# A minibinder against a glyoxalase-family protein

The target was a glyoxalase/fosfomycin resistance/dioxygenase domain-containing protein from leotiomyceta.

Target sequence: MTRMIFVNLCVSDIVAATAFYTAIGAKKNETYSNDTTSCMVFSEAIHVMIMLPDVFKGFKPKEKTIADPKKVSEVLLCLSVDKREDVDSILATAAEHGGRANPTSLPETPNMYGRSFEDLDGHVWELMWMDESVAKEE

Starting binder sequence: QRLRRIKLERPEDKFLAFLFISAFIRAVEDYLKGEASKEQIDLFMDMLENMAKHLDELREDYEETERAYEAGDFRRLLRLLKDFLRKVSQ

All the structures and binding outcomes that follow were computed by a model, and none was measured.

## The first two helices

We began with isoleucine in place of Leu16 in the binder's first helix and phenylalanine in place of Leu43 in its second. The pair was predicted to be neutral. Isoleucine kept leucine's contacts with the target's Phe6 and Tyr32, while phenylalanine stayed against the target's Asp54 and Val55 and also reached Thr36. Both sites remained hydrophobic, which may explain the tolerance. The starting sequence stayed as our working design.

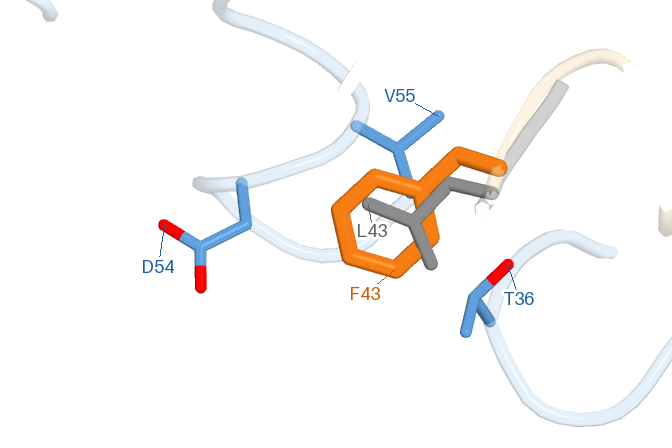
Phenylalanine in place of Leu43 near the target's Thr36, Asp54 and Val55, with the old side chain gray, the new one orange and target residues blue. Each close-up shows one of several predicted models, with close polar atoms joined by dashes; a bond that most other predictions lack is treated as absent in the text.

Next came glutamine in place of Leu19 and valine in place of Phe44, and the design ranked about the same. Leu19 had only grazed the target's Phe59, whereas Phe44 had rested against Gly58 and Phe59. Neither replacement held a steady contact, so these interactions seemed dispensable.

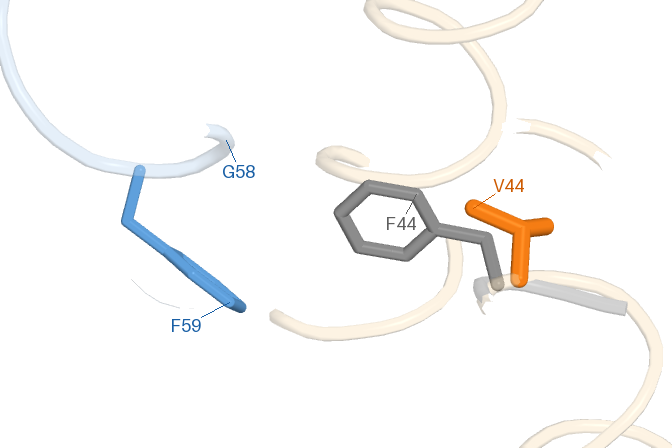
Valine in place of Phe44, with the target's Gly58 and Phe59.

With asparagine in place of both Leu16 and Met47, the predicted loss was large. Leu16 had touched the target's Phe6 and Tyr32, and Met47, in the second helix, had lain along its Tyr32, Ser33, Asn34 and Thr37. Now the model could not place the binder reliably. Short polar amides probably made poor stand-ins for this hydrophobic surface, though we could not divide the blame.

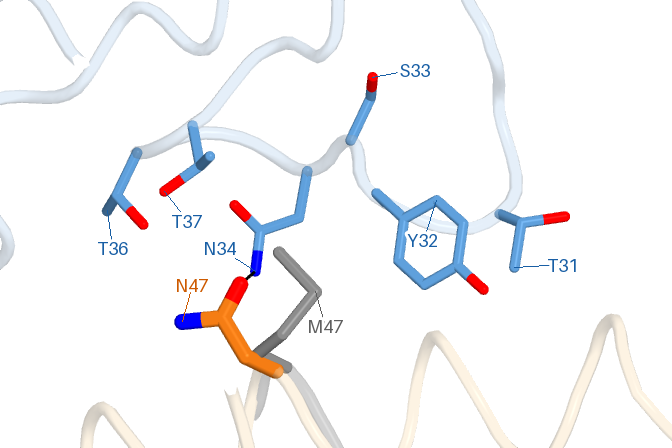
Asparagine in place of Met47, with the target's Thr31 to Asn34, Thr36 and Thr37.

Asparagine in place of Gln40 and arginine in place of Asn50, both in the second helix, ranked worse. The shorter residue at 40 lost a hydrogen bond to the backbone of the target's Asp54. Asn50 had bonded to the target's backbone at Glu30, Thr31 and Ser33, and arginine kept only Ser33. A new bond from the binder's Asp46 to the target's Asn34 apparently could not compensate.

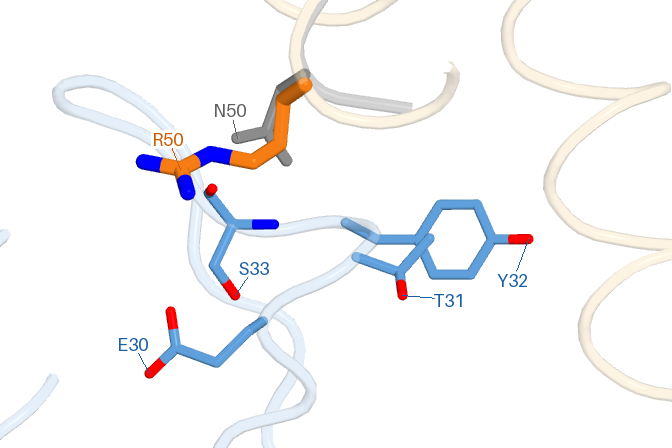
Arginine in place of Asn50, with the target's Glu30 to Ser33.

Threonine in place of Met47, together with tyrosine in place of His54, was predicted to destabilize the complex greatly. Tyrosine preserved histidine's contacts with the target's Glu30 and Thr31. Threonine, however, merely brushed the target's Asn34 and gave up the rest of methionine's footprint. That made the shortened side chain the likelier cause, although it was not tested alone.

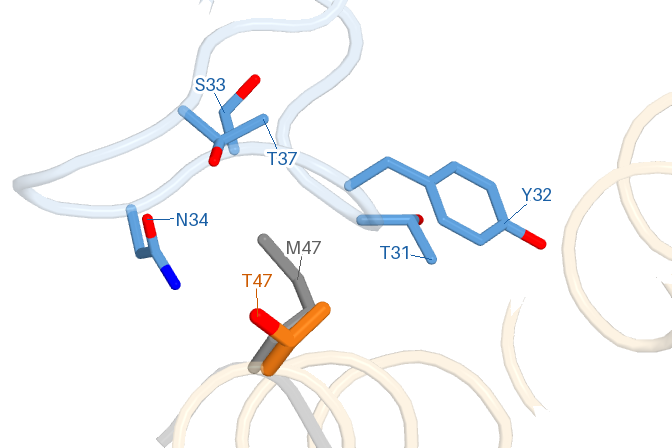
Threonine in place of Met47, with the target's Thr31 to Asn34 and Thr37.

Isoleucine in place of Phe20, in the first helix, left the ranking essentially unchanged. The ring had touched the target's Tyr32, Met49 and Phe59, while isoleucine reached only Tyr32. The binder's Arg26 also lost its hydrogen bonds to the target's backbone. The contacts did not explain why this cost so little.

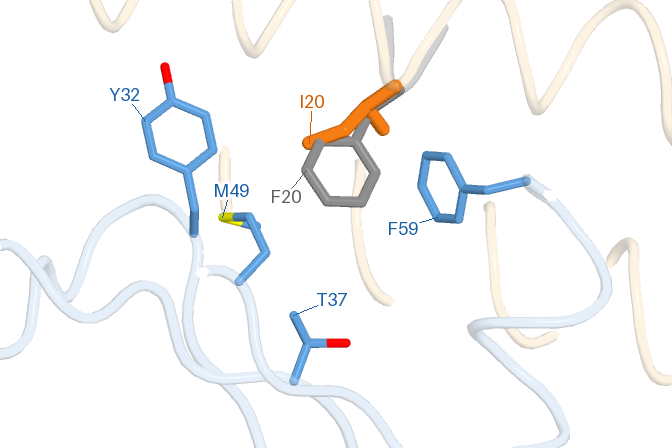
Isoleucine in place of Phe20, with the target's Tyr32, Thr37, Met49 and Phe59.

We expected a weaker binder from the result for arginine in place of Leu16 and alanine in place of Leu43. Arginine still met the target's Phe6 and Tyr32 and added Met49, but it brought a charge among hydrophobic groups. Alanine left the target's Asp54 and hardly reached Val55. Either change could have been responsible.

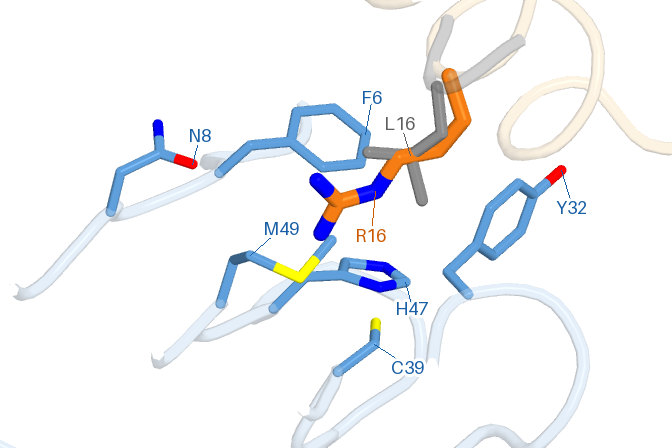
Arginine in place of Leu16, with target residues including Phe6, Tyr32 and Met49.

## Polar sites around the edge

Glutamate in place of Asp30, late in the first helix, was predicted to be neutral. Aspartate had formed a salt bridge with the target's Lys62, which the longer acid scarcely contacted. The binder's Lys33 also ceased to sit near that like charge, perhaps offsetting the loss.

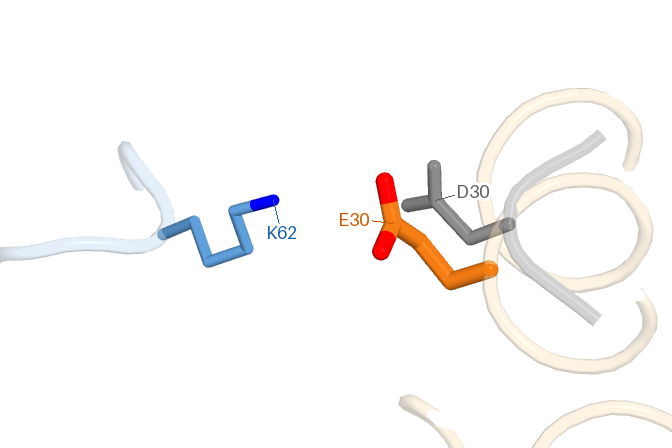
Glutamate in place of Asp30, with the target's Lys62.

The following step, threonine in place of Asp46 in the second helix, brought no predicted gain or loss. Both residues only skimmed the target's Asn34, so the charge here appeared to matter little.

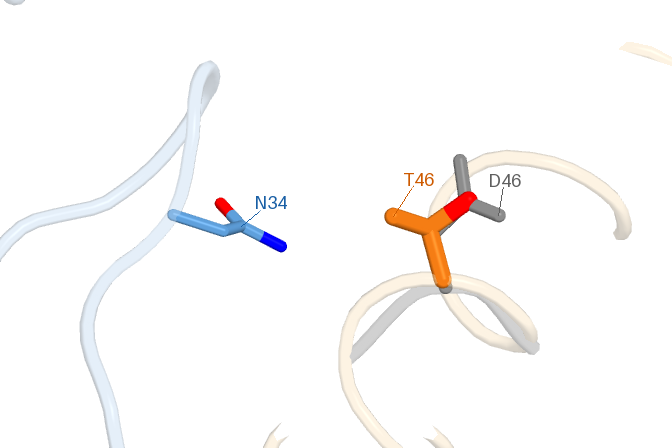
Threonine in place of Asp46, with the target's Asn34.

## The first helix along the target's aromatic residues

Arginine in place of Glu12 and phenylalanine in place of Leu16 ranked far worse. Glu12 had leaned against the target's Phe6 and His47, with Leu16 a helical turn away against Phe6 and Tyr32. The variant gave no dependable bound structure. Crowding by larger side chains was plausible, as was an effect of the reversed charge.

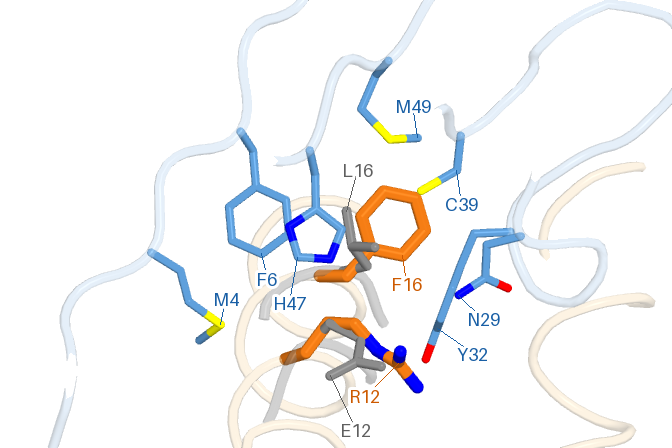
Arginine in place of Glu12 and phenylalanine in place of Leu16, with target residues including Phe6, Tyr32 and His47.

On its own, aspartate in place of Leu16 was predicted to be deleterious. It still touched the target's Phe6 and Tyr32, but a carboxylate is costly to shield from water beside aromatic rings. The binder's Pro11, Arg26 and Leu43 also lost contacts. Taken with the earlier variants, this suggested that position 16 preferred a medium-sized aliphatic side chain.

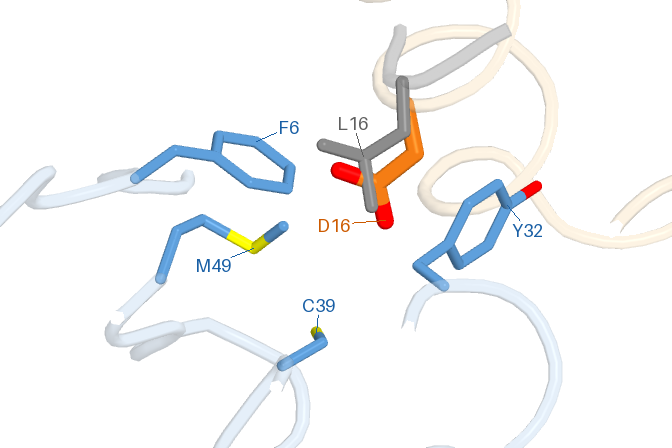
Aspartate in place of Leu16, with the target's Phe6, Tyr32, Cys39 and Met49.

One residue along, serine in place of Ala17 was predicted to stabilize the complex. Alanine had made only glancing contact with the target's Tyr32. Serine formed a hydrogen bond to it, and the backbone of the binder's Asp13 gained one too. The hydroxyl likely supplied a polar partner while adding little bulk. This became the working design.

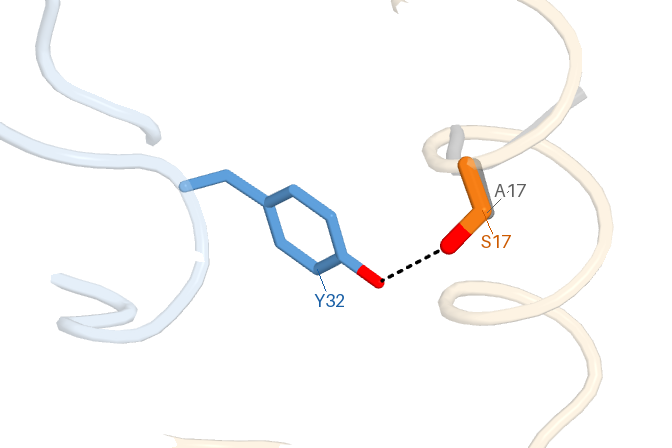
Serine in place of Ala17, with the target's Tyr32.

On that background, methionine in place of Leu19 and tryptophan in place of Phe20 gave a predicted gain. Met19 lay only loosely against the target's Asn8 and Phe59. Tryptophan kept the target's Met49 and Phe59, let go of Tyr32 and reached Thr37 and Val55. The broader ring may have filled this largely hydrophobic patch better, but neither substitution was isolated. We carried both forward with Ser17.

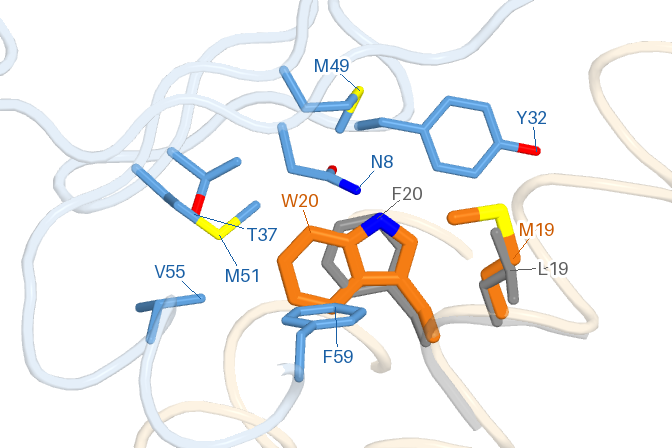
Tryptophan in place of Phe20 and methionine in place of Leu19, with target residues including Asn8, Thr37, Met49, Val55 and Phe59.

Tryptophan in place of Pro11 and glutamine in place of Arg26 ranked worse than the new working design. At the start of the helix, tryptophan added the target's Phe6 to proline's contacts with Met1 and Met4. Arg26 had been hydrogen bonded to the target's backbone at Lys57, Phe59 and Lys60, whereas glutamine just grazed Lys62. The bond from the binder's Ser17 also vanished, and Phe15 and Trp20 lost contacts, suggesting that one or both substitutions had disturbed how the helix sat.

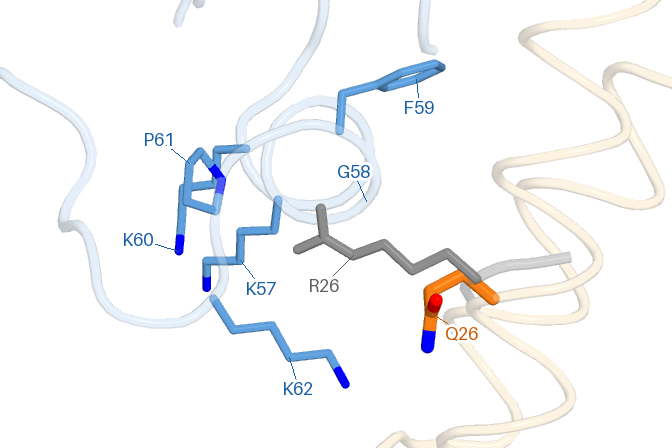
Glutamine in place of Arg26, with the target's Lys57 to Lys62.

## The outer helices and the sites near the target's Phe6 and Thr37

In the binder's fourth helix, glutamate in place of Arg79 and arginine in place of Lys82 were predicted to be neutral. Neither position had a lasting contact with the target before or after, which probably explained why even a charge reversal was tolerated.

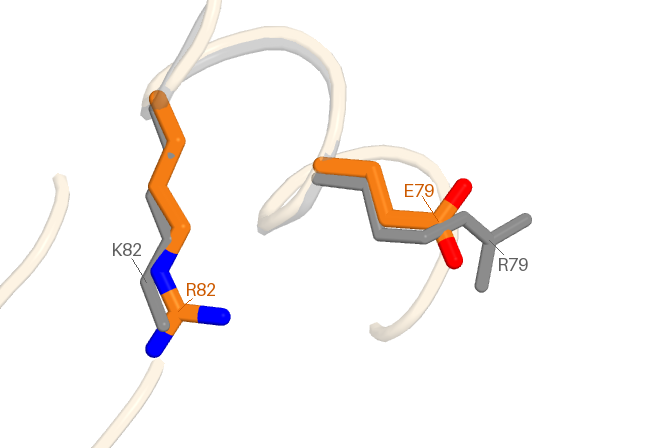
Glutamate in place of Arg79 and arginine in place of Lys82, with no target residue close enough to be drawn.

Alanine in place of both Glu12 and Glu57 also ranked level with the working design. Position 57, in the third helix, had no steady contact either way. Ala12 exchanged glutamate's packing against the target's Phe6 and His47 for a light touch on those residues and Met4. The acid at 12 therefore seemed unnecessary.

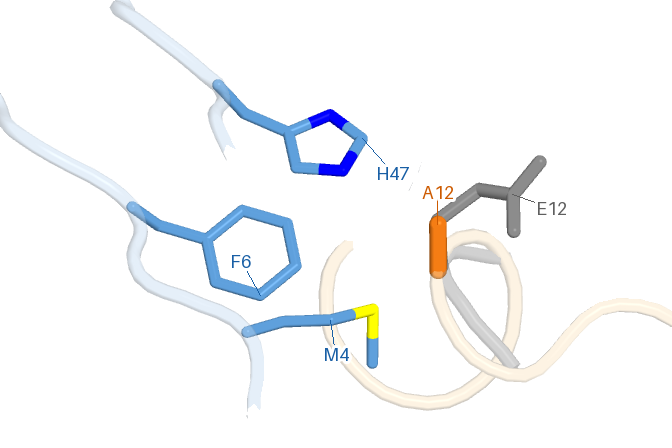
Alanine in place of Glu12, with the target's Met4, Phe6 and His47.

Leucine in place of Glu12 and histidine in place of Met47 produced a large predicted loss. Leucine retained contact with the target's Phe6 and His47. The binder's new histidine kept the target's Thr37 but lost Tyr32 and Ser33. Meanwhile the binder's Ser17 lost its hydrogen bond, and Leu16 and Trp20 parted from the target's Met49. A rigid polar ring probably could not follow the surface as flexible methionine had, though leucine may have contributed.

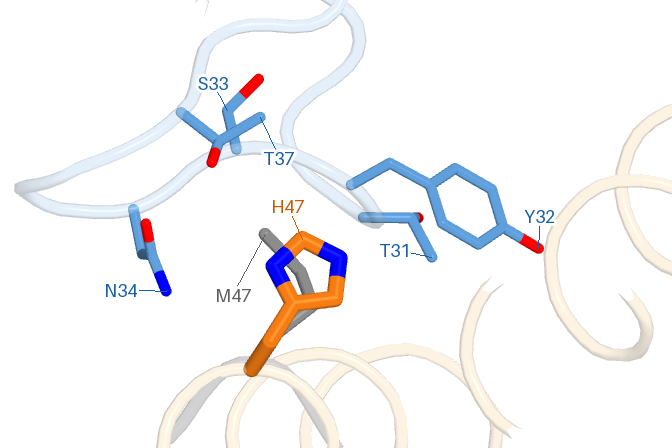
Histidine in place of the binder's Met47, with the target's Thr31 to Asn34 and Thr37.

## What this target wants from a binder

The best design overall carried serine in place of Ala17, methionine in place of Leu19 and tryptophan in place of Phe20. It ranked far better than the start, and its interface was predicted with confidence.

Final binder sequence: QRLRRIKLERPEDKFLSFMWISAFIRAVEDYLKGEASKEQIDLFMDMLENMAKHLDELREDYEETERAYEAGDFRRLLRLLKDFLRKVSQ

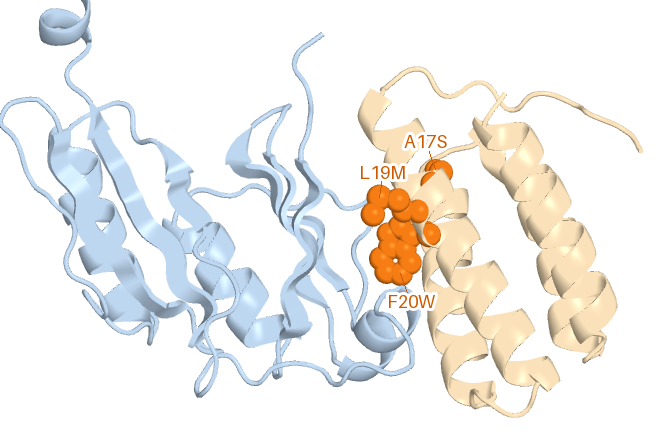
The whole final complex, with the target pale blue, the binder pale orange and the side chains that differ from the start as orange spheres.

The predictions favored a hydrophobic center built from the binder's first two helices. Position 16 suited leucine or isoleucine against the target's Phe6 and Tyr32. Position 20 did best as tryptophan, accompanied by Met19, facing the target's Thr37, Met49, Val55 and Phe59. Position 47 appeared to need methionine's long, flexible reach across the target's Tyr32, Ser33 and Thr37. Every variant that replaced it ranked far worse, although each carried a second substitution.

Around that center, the predictions favored well-placed hydrogen bonds, most clearly from a small hydroxyl at 17 to the target's Tyr32. They also supported keeping the binder's Arg26, Gln40 and Asn50, which bonded to the target's backbone, though that evidence came from paired substitutions. Positions 30, 44 and 46 tolerated the changes tried, as did the outer helices.

The model's results argued against charge at 16 and against short or polar residues at 47, and more tentatively against added bulk at 12 and 16 together. Simply touching more of the target did not guarantee a predicted gain: the side chain's chemistry also had to suit its neighbors.